The target is a bacterial thioesterase: MSVLNNYKVTIKEHHVDSLGHMNNATYLALFEEARWEVITSRGYGFKDIQKMKQGPVILEVNLKFQREVLLRETITITLEMLGYKGKIAQMKQQMIKDDGSVASEAVFTFGLFDMKERKLIEPTPEWKRAIGMD

The starting binder is a 121-residue nanobody: EVQLVESGGRLVRTGGSLRLSCAASGFNLSFYDMGWFRQAPGKEREVVAAIGRGGSYTWHADFVKGRFTISRDNAKNTVYLQMNSLKPEDTAVYYCAAMNEMTGGGLFEYWGQGTQVTVSS

Modelled complex:
């Protein structure tokens, strides 16, 4: 399976608490930023979502903390689709340190939300292209 | 009550600069992705810029890229739009908005009342 994104982030003061630790919410926020980067680069960014009235929704996350991430470290965040079954899909994201070790891994369960119908829908061709499943 | 209040809109000359502020009350901005939108008379509302809740990711529409910069200060519960090199085409009501926390996928649920920006030649 191919990795869709190699989003690099250098950890700054606003990513860590006063003890130098990155809290759980920050991991999720950085994983989210990587997802925004990939779908925006593939024609499904903020402007496109506003036009189509259809955007992703996260339903579940399994998040593992495997190694600490420290102030001033640069991490690479990956994104890999695991599959799409009906209206529900899964993707895996990893935070990878400069030495190649994995600091965190998350599996997200998600779907495509229709803002007019206010429900999950089958993936559209535009959405499949955005997540590399065209 | 959940509120977003924009301020800083005014009349400025072409080439001028302006900073818009969006103060939140009744909720904590640190849990939300935020956006700035604008609506000119007779036009549809359009997204101008967005900023992730982690503070590392920003996006700017092509028509403002290089001129506008979105930022946030979570300690002040405020989002900003720095607007440089203003053009008459930037004349609009500017709105800040918070993304729906449940969807997270571009649905902006909470909106301010807007602040008027007018750029004169």
């Amino acid at each position: 399976m191919s990795v869709l994104n190699n989003y690099k982030v250098t950890i700054k003061e606003h990513h860590v608490d006063s003890l130098g630790h990155m809290n759980n919410a920050t991991y999720l926020a950085l994983f989210e930023e990587a997802r925004w980067e990939v779908i925006t680069s593939r024609g499904y960014g903020f402007k496109d979502i506003q036009k189509m009235k259809q955007g992703p929704v996260i339903l579940e996350v399994n998040l593992k903390f495997q190694r600490e991430v420290l102030l001033r470290e640069t991490i690479t965040i990956t994104l890999e689709m695991l599959g799409y079954k009906g209206k529900i899909a899964q993707m895996k994201q990893q935070m990878i340190k400069d030495d190649g070790s994995v600091a965190s891994e998350a599996v997200f369960t998600f779907g495509l939300f229709d803002m007019k119908e206010r429900k999950l829908i089958e993936p559209t061709p535009e959405w499949k292209r955005a997540i590399g499943m065209d | 009550e959940v509120q977003l209040v924009e301020s800083g809109g005014r009349l400025v000359r072409t080439g001028g600069s302006l900073r818009l502020s969006c103060a939140a009350s009744g909720f904590n901005l640190s849990f939300y992705d935020m956006g700035w939108f604008r609506q000119a008379p007779g036009k549809e509302r359009e997204v101008v810029a967005a900023i992730g809740r982690g503070g590392s990711y920003t996006w700017h529409a092509d028509f403002v890229k290089g001129r506008f910069t979105i930022s946030r200060d979570n300690a002040k519960n405020t989002v900003y739009l720095q607007m440089n090199s203003l053009k008459p085409e930037d004349t609009a009501v500017y709105y800040c908005a918070a993304m729906n926390e449940m969807t997270g996928g571009g649905l902006f649920e909470y909106w301010g009342q807007g602040t008027q920006v007018t750029v004169s030649s």

The target's site combines helices bearing acidic Glu32 and Glu33 and aromatic Trp36 and Phe46 with a strand running through Pro56, Val57 and Ile58. The nanobody meets it with its framework and its binding loops, CDR1, CDR2 and CDR3. Numbering is sequential along each chain and follows no antibody scheme. All structures and binding outcomes here are computed, not measured. Each variant carries mutations made to the baseline, the best binder so far.

Problem: Should I expect G55L in CDR2, with G105K and G106H in CDR3, to boost binding?

Solution: No, expect a steep decline. The three glycines make backbone hydrogen bonds to target Glu33, Pro56 and Gln50, respectively. Bulky side chains may prevent such close approaches, but the variant cannot be placed reliably on the target.

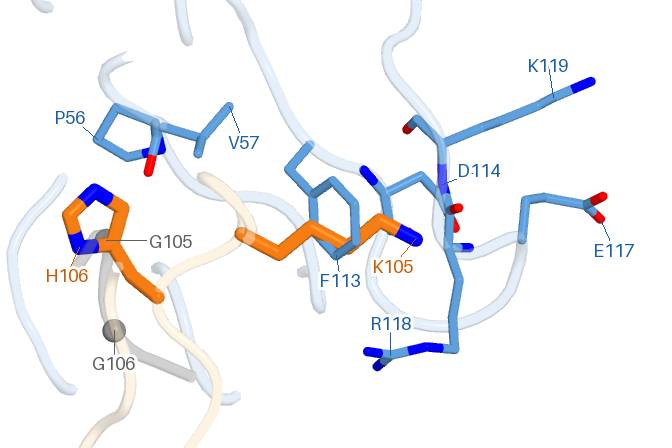
G105K and G106H are overlaid on the earlier pose near target Pro56, Val57 and Phe113, with old side chains gray, new ones orange and target residues blue. Only one of the repeated predictions is pictured each time, with dashes for its possible hydrogen bonds; only those that persist from model to model count as bonds in the text.

Problem: Should the CDR2 combination A50L, Y57A and W59R be considered a gain-of-binding variant?

Solution: No, predicted binding falls sharply. Binder Ala50 and Trp59 rest against target Phe46, while binder Tyr57 contacts target Tyr7, Glu33, Trp36 and Glu37. Removing two aromatic side chains plausibly strips away packing, though no dependable pose emerges to confirm it.

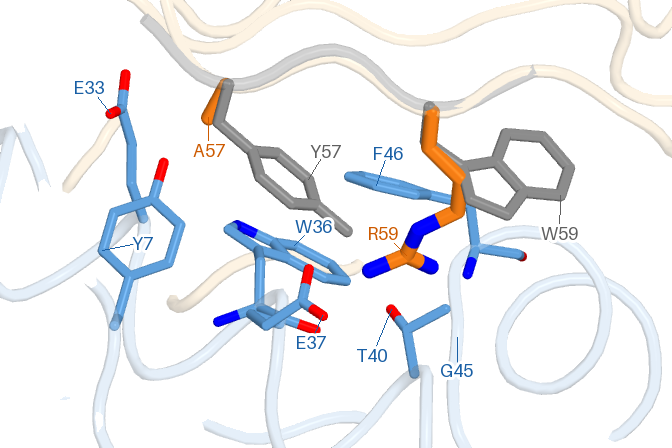
Y57A and W59R are overlaid on the earlier pose near target Glu33, Trp36 and Phe46.

Problem: Could you say whether M99Y in CDR3 is a favourable change?

Solution: It is predicted to be strongly unfavourable. Binder Met99 lies against target Trp36 and Phe46. A rigid ring may fit this baseline less readily than flexible methionine, but the variant's placement is too uncertain to tell.

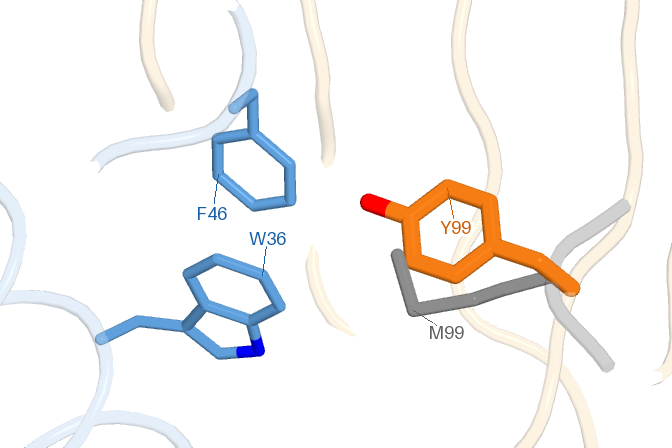
M99Y is overlaid on the earlier pose beside target Trp36 and Phe46.

Problem: Should I expect Y57N in CDR2, with T103L and F108Y in CDR3, to boost binding?

Solution: No, expect a large decline. In the baseline, Tyr57 lies along the target helix carrying Trp36, Thr103 touches target Val57, and Phe108 meets target Phe46. Small, polar asparagine probably cannot replace the tyrosine's broad surface, but with three mutations and no trustworthy pose, the cause stays open.

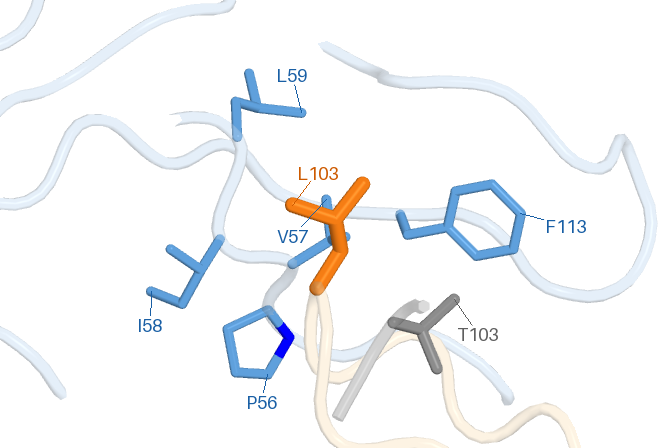
T103L is overlaid on the earlier pose near target Val57, Ile58 and Phe113.

Problem: Should D33I in CDR1 be considered a gain-of-binding variant?

Solution: Yes, it gains greatly in predicted binding. Binder Asp33 holds a negative charge close to target Glu32, whereas isoleucine packs against target Glu32, Trp36 and Phe46. The gain probably comes from both relieving repulsion and adding nonpolar surface beside the rings. Binder Glu101 and Met102 also pick up contacts with target Ile58. D33I enters the baseline.

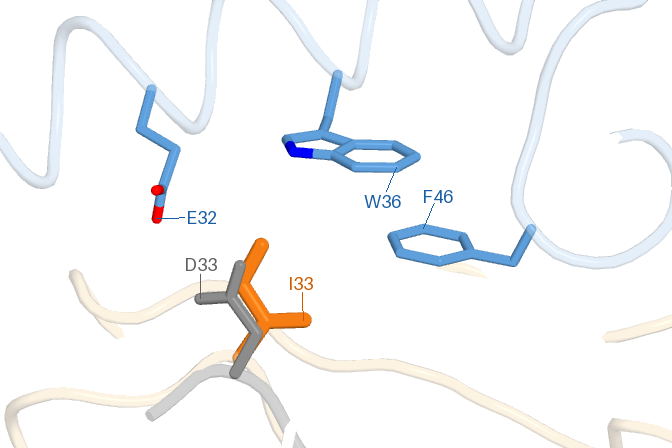
D33I is shown with target Glu32, Trp36 and Phe46.

Problem: With Ile33 in the binder, is M99Y a favourable change?

Solution: No, the prediction is strongly unfavourable. Methionine touches both target Trp36 and Phe46, but tyrosine here keeps only Trp36, and binder Trp59 loses target Lys47. New contacts, including a hydrogen bond from binder Glu101 to target Trp36, apparently fail to compensate.

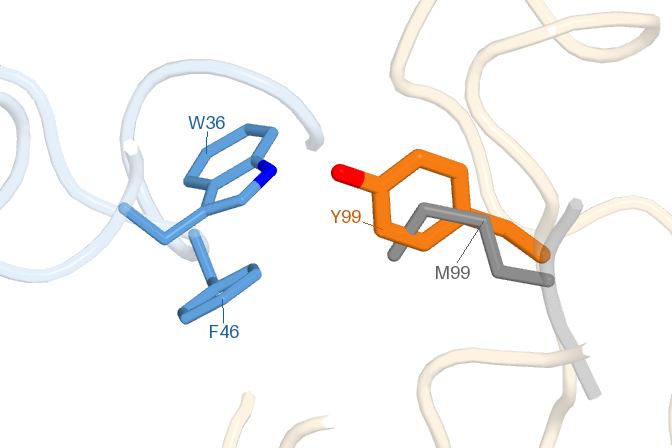
M99Y is shown with target Trp36 and Phe46.

Problem: Should I expect S56R in CDR2 to boost binding?

Solution: No, expect a sharp decline. Binder Ser56 hydrogen-bonds to target His15 and, through its backbone, to target Glu33. Arginine engages target His14 instead, and binder Gly54 loses its backbone bonds to target His15 and Glu33. The long side chain seems to disrupt a close-fitting polar network.

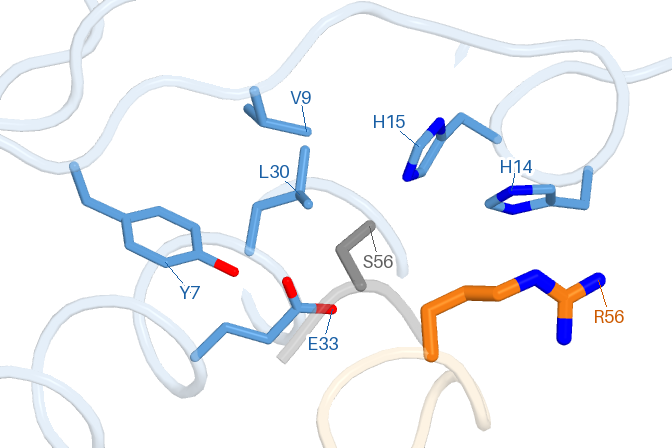
S56R is shown with target His14, His15 and Glu33.

Problem: Should I33D in CDR1, with R53T and T58I in CDR2, be considered a gain-of-binding variant?

Solution: No, it loses heavily in predicted binding. Binder Asp33 gives up the isoleucine's packing and again faces the like charge of target Glu32. Binder Thr53 replaces arginine's salt bridge to that glutamate with a hydrogen bond, while position 58 makes no lasting contact either way. Given the effect of D33I alone, its reversal is the likeliest cause.

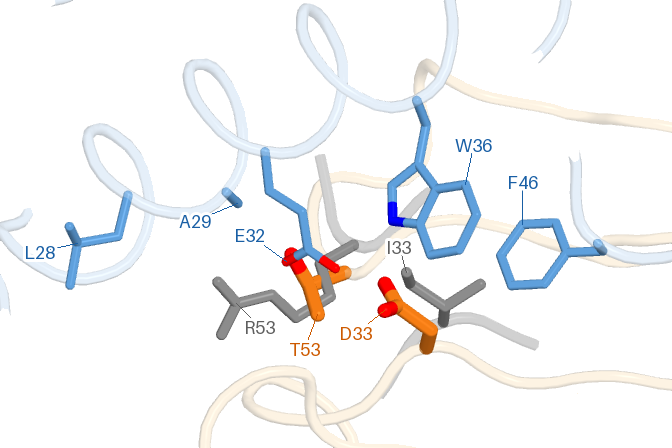
I33D and R53T are shown with target Ala29, Glu32, Trp36 and Phe46.

Problem: Is R53T in CDR2, with M99Y and L107F in CDR3, a favourable change?

Solution: Yes, it is predicted to be favourable. Binder Thr53 trades the salt bridge for side-chain and backbone hydrogen bonds to target Glu32. Binder Tyr99 now reaches both target Trp36 and Phe46 and hydrogen-bonds to the backbone of target Pro56. Where binder Leu107 touches only target Met115, phenylalanine adds target Phe46, Ile49 and Gln50.

Since M99Y alone fares badly twice, its fit seems to depend on its companions, and no single mutation can take the credit. All three join D33I in the baseline.

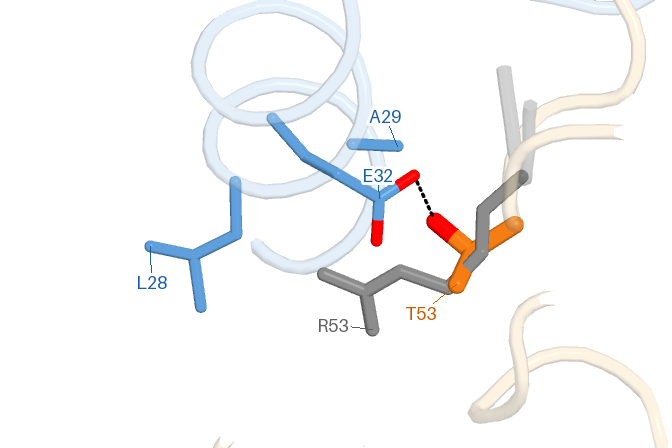
R53T is shown with target Leu28, Ala29 and Glu32.

Problem: Should I expect T53R in CDR2, with Y99F and E109A in CDR3, to boost binding?

Solution: No, expect a large decline. Arginine regains the salt bridge to target Glu32 in place of threonine's hydrogen bonds. Phenylalanine keeps the aromatic packing but lacks the hydroxyl that bonds to target Pro56, and alanine removes binder Glu109's salt bridge to target Arg118. These polar losses may together outweigh the restored charge pair.

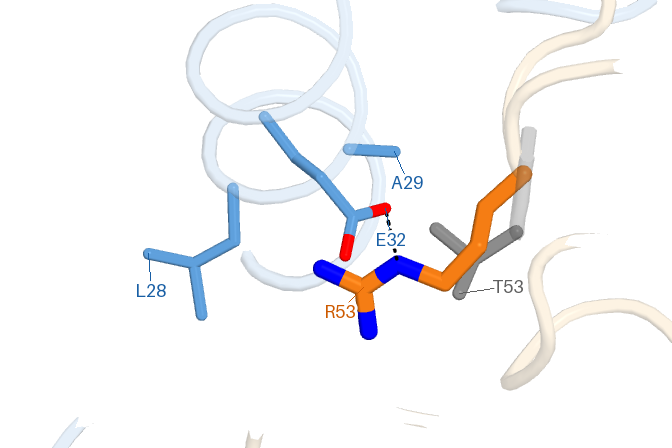
T53R is shown with target Leu28, Ala29 and Glu32.

Problem: Should G104P in CDR3 be considered a gain-of-binding variant?

Solution: No, modelled binding drops steeply. Glycine only grazes target Val57, while proline packs against target Val57 and Phe113. However, binder Tyr99 loses target Phe46, and framework Arg45 and Val47 lose their backbone bonds to target Gln50. In this loop sequence, proline's rigidity may shift the binder, winning local contact at a cost elsewhere.

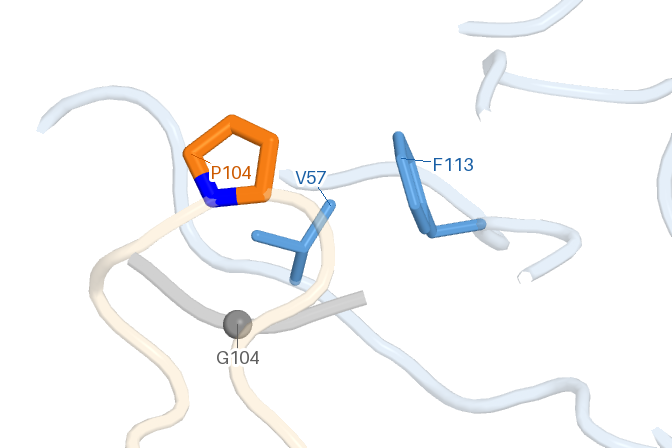
G104P is shown near target Val57 and Phe113, with the old binder overlaid on the new pose.

Problem: Could you say whether G54A in CDR2 is a favourable change?

Solution: It is predicted to be about neutral. Glycine brushes target His14 and Ala29. Alanine packs against target Ala29 and Leu30 and makes backbone hydrogen bonds to target His14 and Glu33. A methyl group appears to fit, but the contacts do not explain why it brings no gain. The baseline keeps glycine.

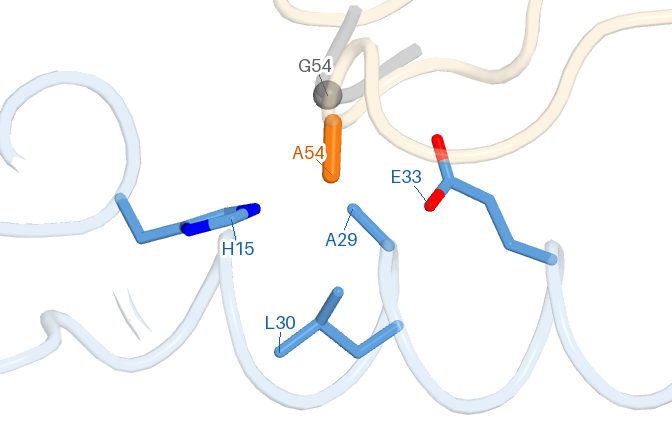
G54A is shown with target Ala29, Leu30 and Glu33.

Problem: Should I expect L29F in CDR1, with G104P and G105S in CDR3, to boost binding?

Solution: No, expect essentially no change. Binder position 29 has no stable target contact before or after, and Ser105, like glycine, only skims target Val57, Phe113 and Met115. Binder Pro104 meets target Phe113 and makes a backbone bond to target Arg118. One or both companions apparently offset the cost of proline alone, though how is unclear. None is carried forward.

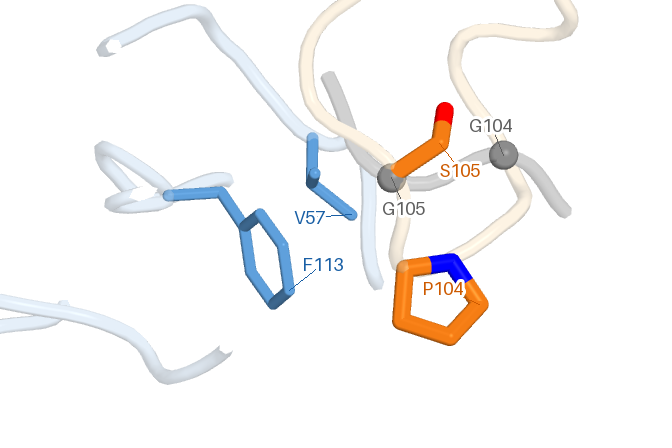
G104P and G105S are shown with target Val57 and Phe113.

Problem: Should Y57V and W59E in CDR2, with F107L in CDR3, be considered a gain-of-binding variant?

Solution: No, it suffers a large predicted loss. Binder Val57 lacks tyrosine's contact with target Trp36 and its hydrogen bonds to target Glu33 and Thr40. Binder Glu59 bonds to the backbone of target Phe46 and Lys47, both of which tryptophan packs against, but brings negative charge near target Asp48. Binder Leu107 retains only target Met115. Lost aromatic surface and new repulsion probably both contribute.

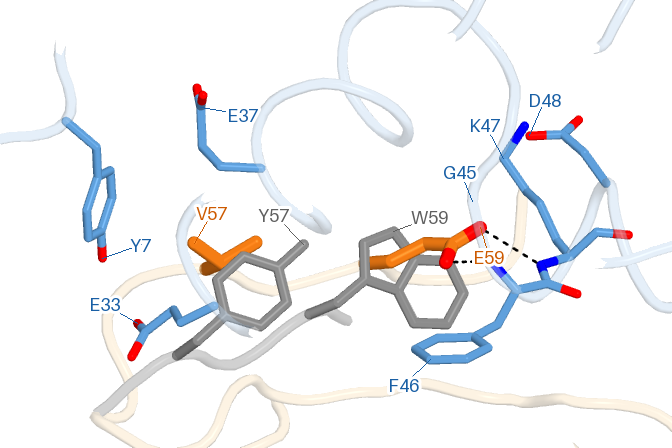
Y57V and W59E are shown with target Glu33, Phe46, Lys47 and Asp48.

Problem: Is T53N in CDR2, with E101H and M102V in CDR3, a favourable change?

Solution: No, it is computed to be highly unfavourable. Although close to target Glu32, binder Glu101 forms a salt bridge with target Arg35, hydrogen-bonds to target Trp36 and pairs backbones with target Ile58. Histidine exchanges all this for contact with Glu32 alone. Binder Val102 loses methionine's contact with target Ile58, and binder Asn53 loses threonine's bonds to target Glu32. Any of these losses could matter.

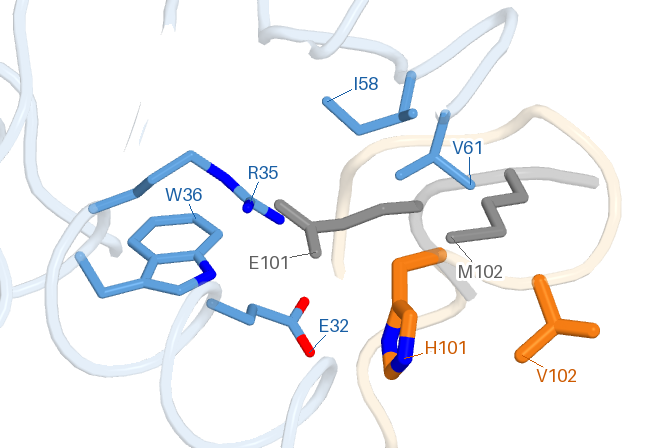
E101H and M102V are shown with target Glu32, Arg35, Trp36 and Ile58.

Problem: Should I expect Y99L, G105Y and F108M, all in CDR3, to boost binding?

Solution: No, expect a severe decline. Binder Tyr99 and Phe108 both set rings against target Phe46, while binder Gly105 lightly touches target Val57, Phe113 and Met115. Removing two rings and adding bulk at the glycine may upset the loop's fit, but there is no reliable pose to inspect.

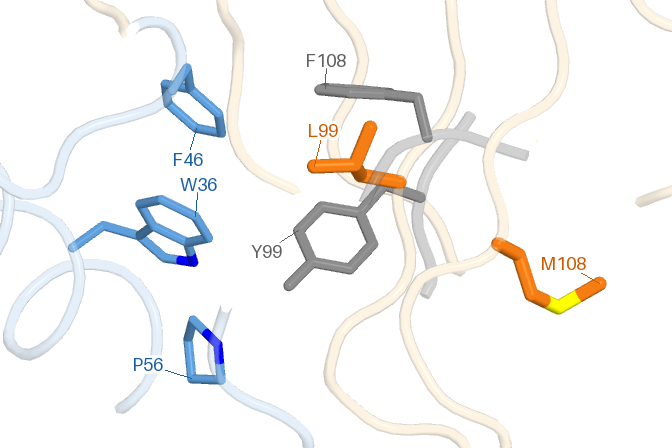
Y99L and F108M are shown with target Trp36, Phe46 and Pro56.

Problem: Should the CDR3 combination Y99F, G106A and E109A be considered a gain-of-binding variant?

Solution: No, predicted binding is much weaker. The hydrogen bond from binder Tyr99 to target Pro56 and the salt bridge from binder Glu109 to target Arg118 disappear again, and Ala106 loses the binder glycine's glancing contacts. Both variants pairing Y99F with E109A fare badly, suggesting that at least one of these bonds matters, though neither is tested alone.

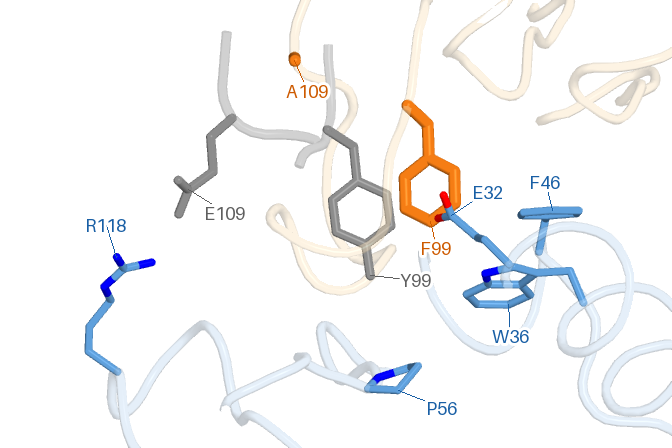
Y99F and E109A are shown with target Trp36, Phe46, Pro56 and Arg118.

The best design overall carries D33I, R53T, M99Y and L107F. It has a confidently modelled interface and is predicted to bind far better than the starting nanobody.

Its sequence is: EVQLVESGGRLVRTGGSLRLSCAASGFNLSFYIMGWFRQAPGKEREVVAAIGTGGSYTWHADFVKGRFTISRDNAKNTVYLQMNSLKPEDTAVYYCAAYNEMTGGGFFEYWGQGTQVTVSS

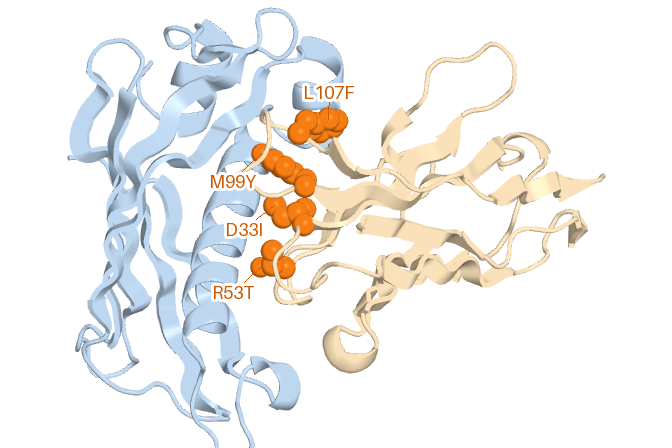
The final complex shows the target in pale blue and the binder in pale orange, with side chains that differ from the start as orange spheres.

The predictions favour a binder that covers target Trp36 and Phe46 with nonpolar and aromatic side chains. The clearest evidence is at binder position 33, where isoleucine in place of aspartate adds packing and removes a like charge beside target Glu32. Binder Tyr57, Trp59, Tyr99, Phe107 and Phe108 extend this cover, helped by Val47 and Ala50. Support for those rings comes from combined mutations, and Tyr99 is favoured only in the company of Thr53 and Phe107.

Around this core, the favoured design pairs its polar groups closely: binder Thr53 with target Glu32, the hydroxyl of binder Tyr99 with the backbone of target Pro56, and binder Glu101 and Glu109 with target Arg35 and Arg118, respectively. Binder Glu101 and Met102 also hold the target strand at Ile58. An acidic side chain thus seems welcome where it finds a positive partner.

On the binder, the predictions argue against aspartate at 33, arginine at 56 and proline at 104 on its own. Less directly, they disfavour an acid at 59, trimming the aromatic side chains, and loading the glycines at 55, 105 and 106 with bulk. They favour new contacts that leave the core of the interface intact.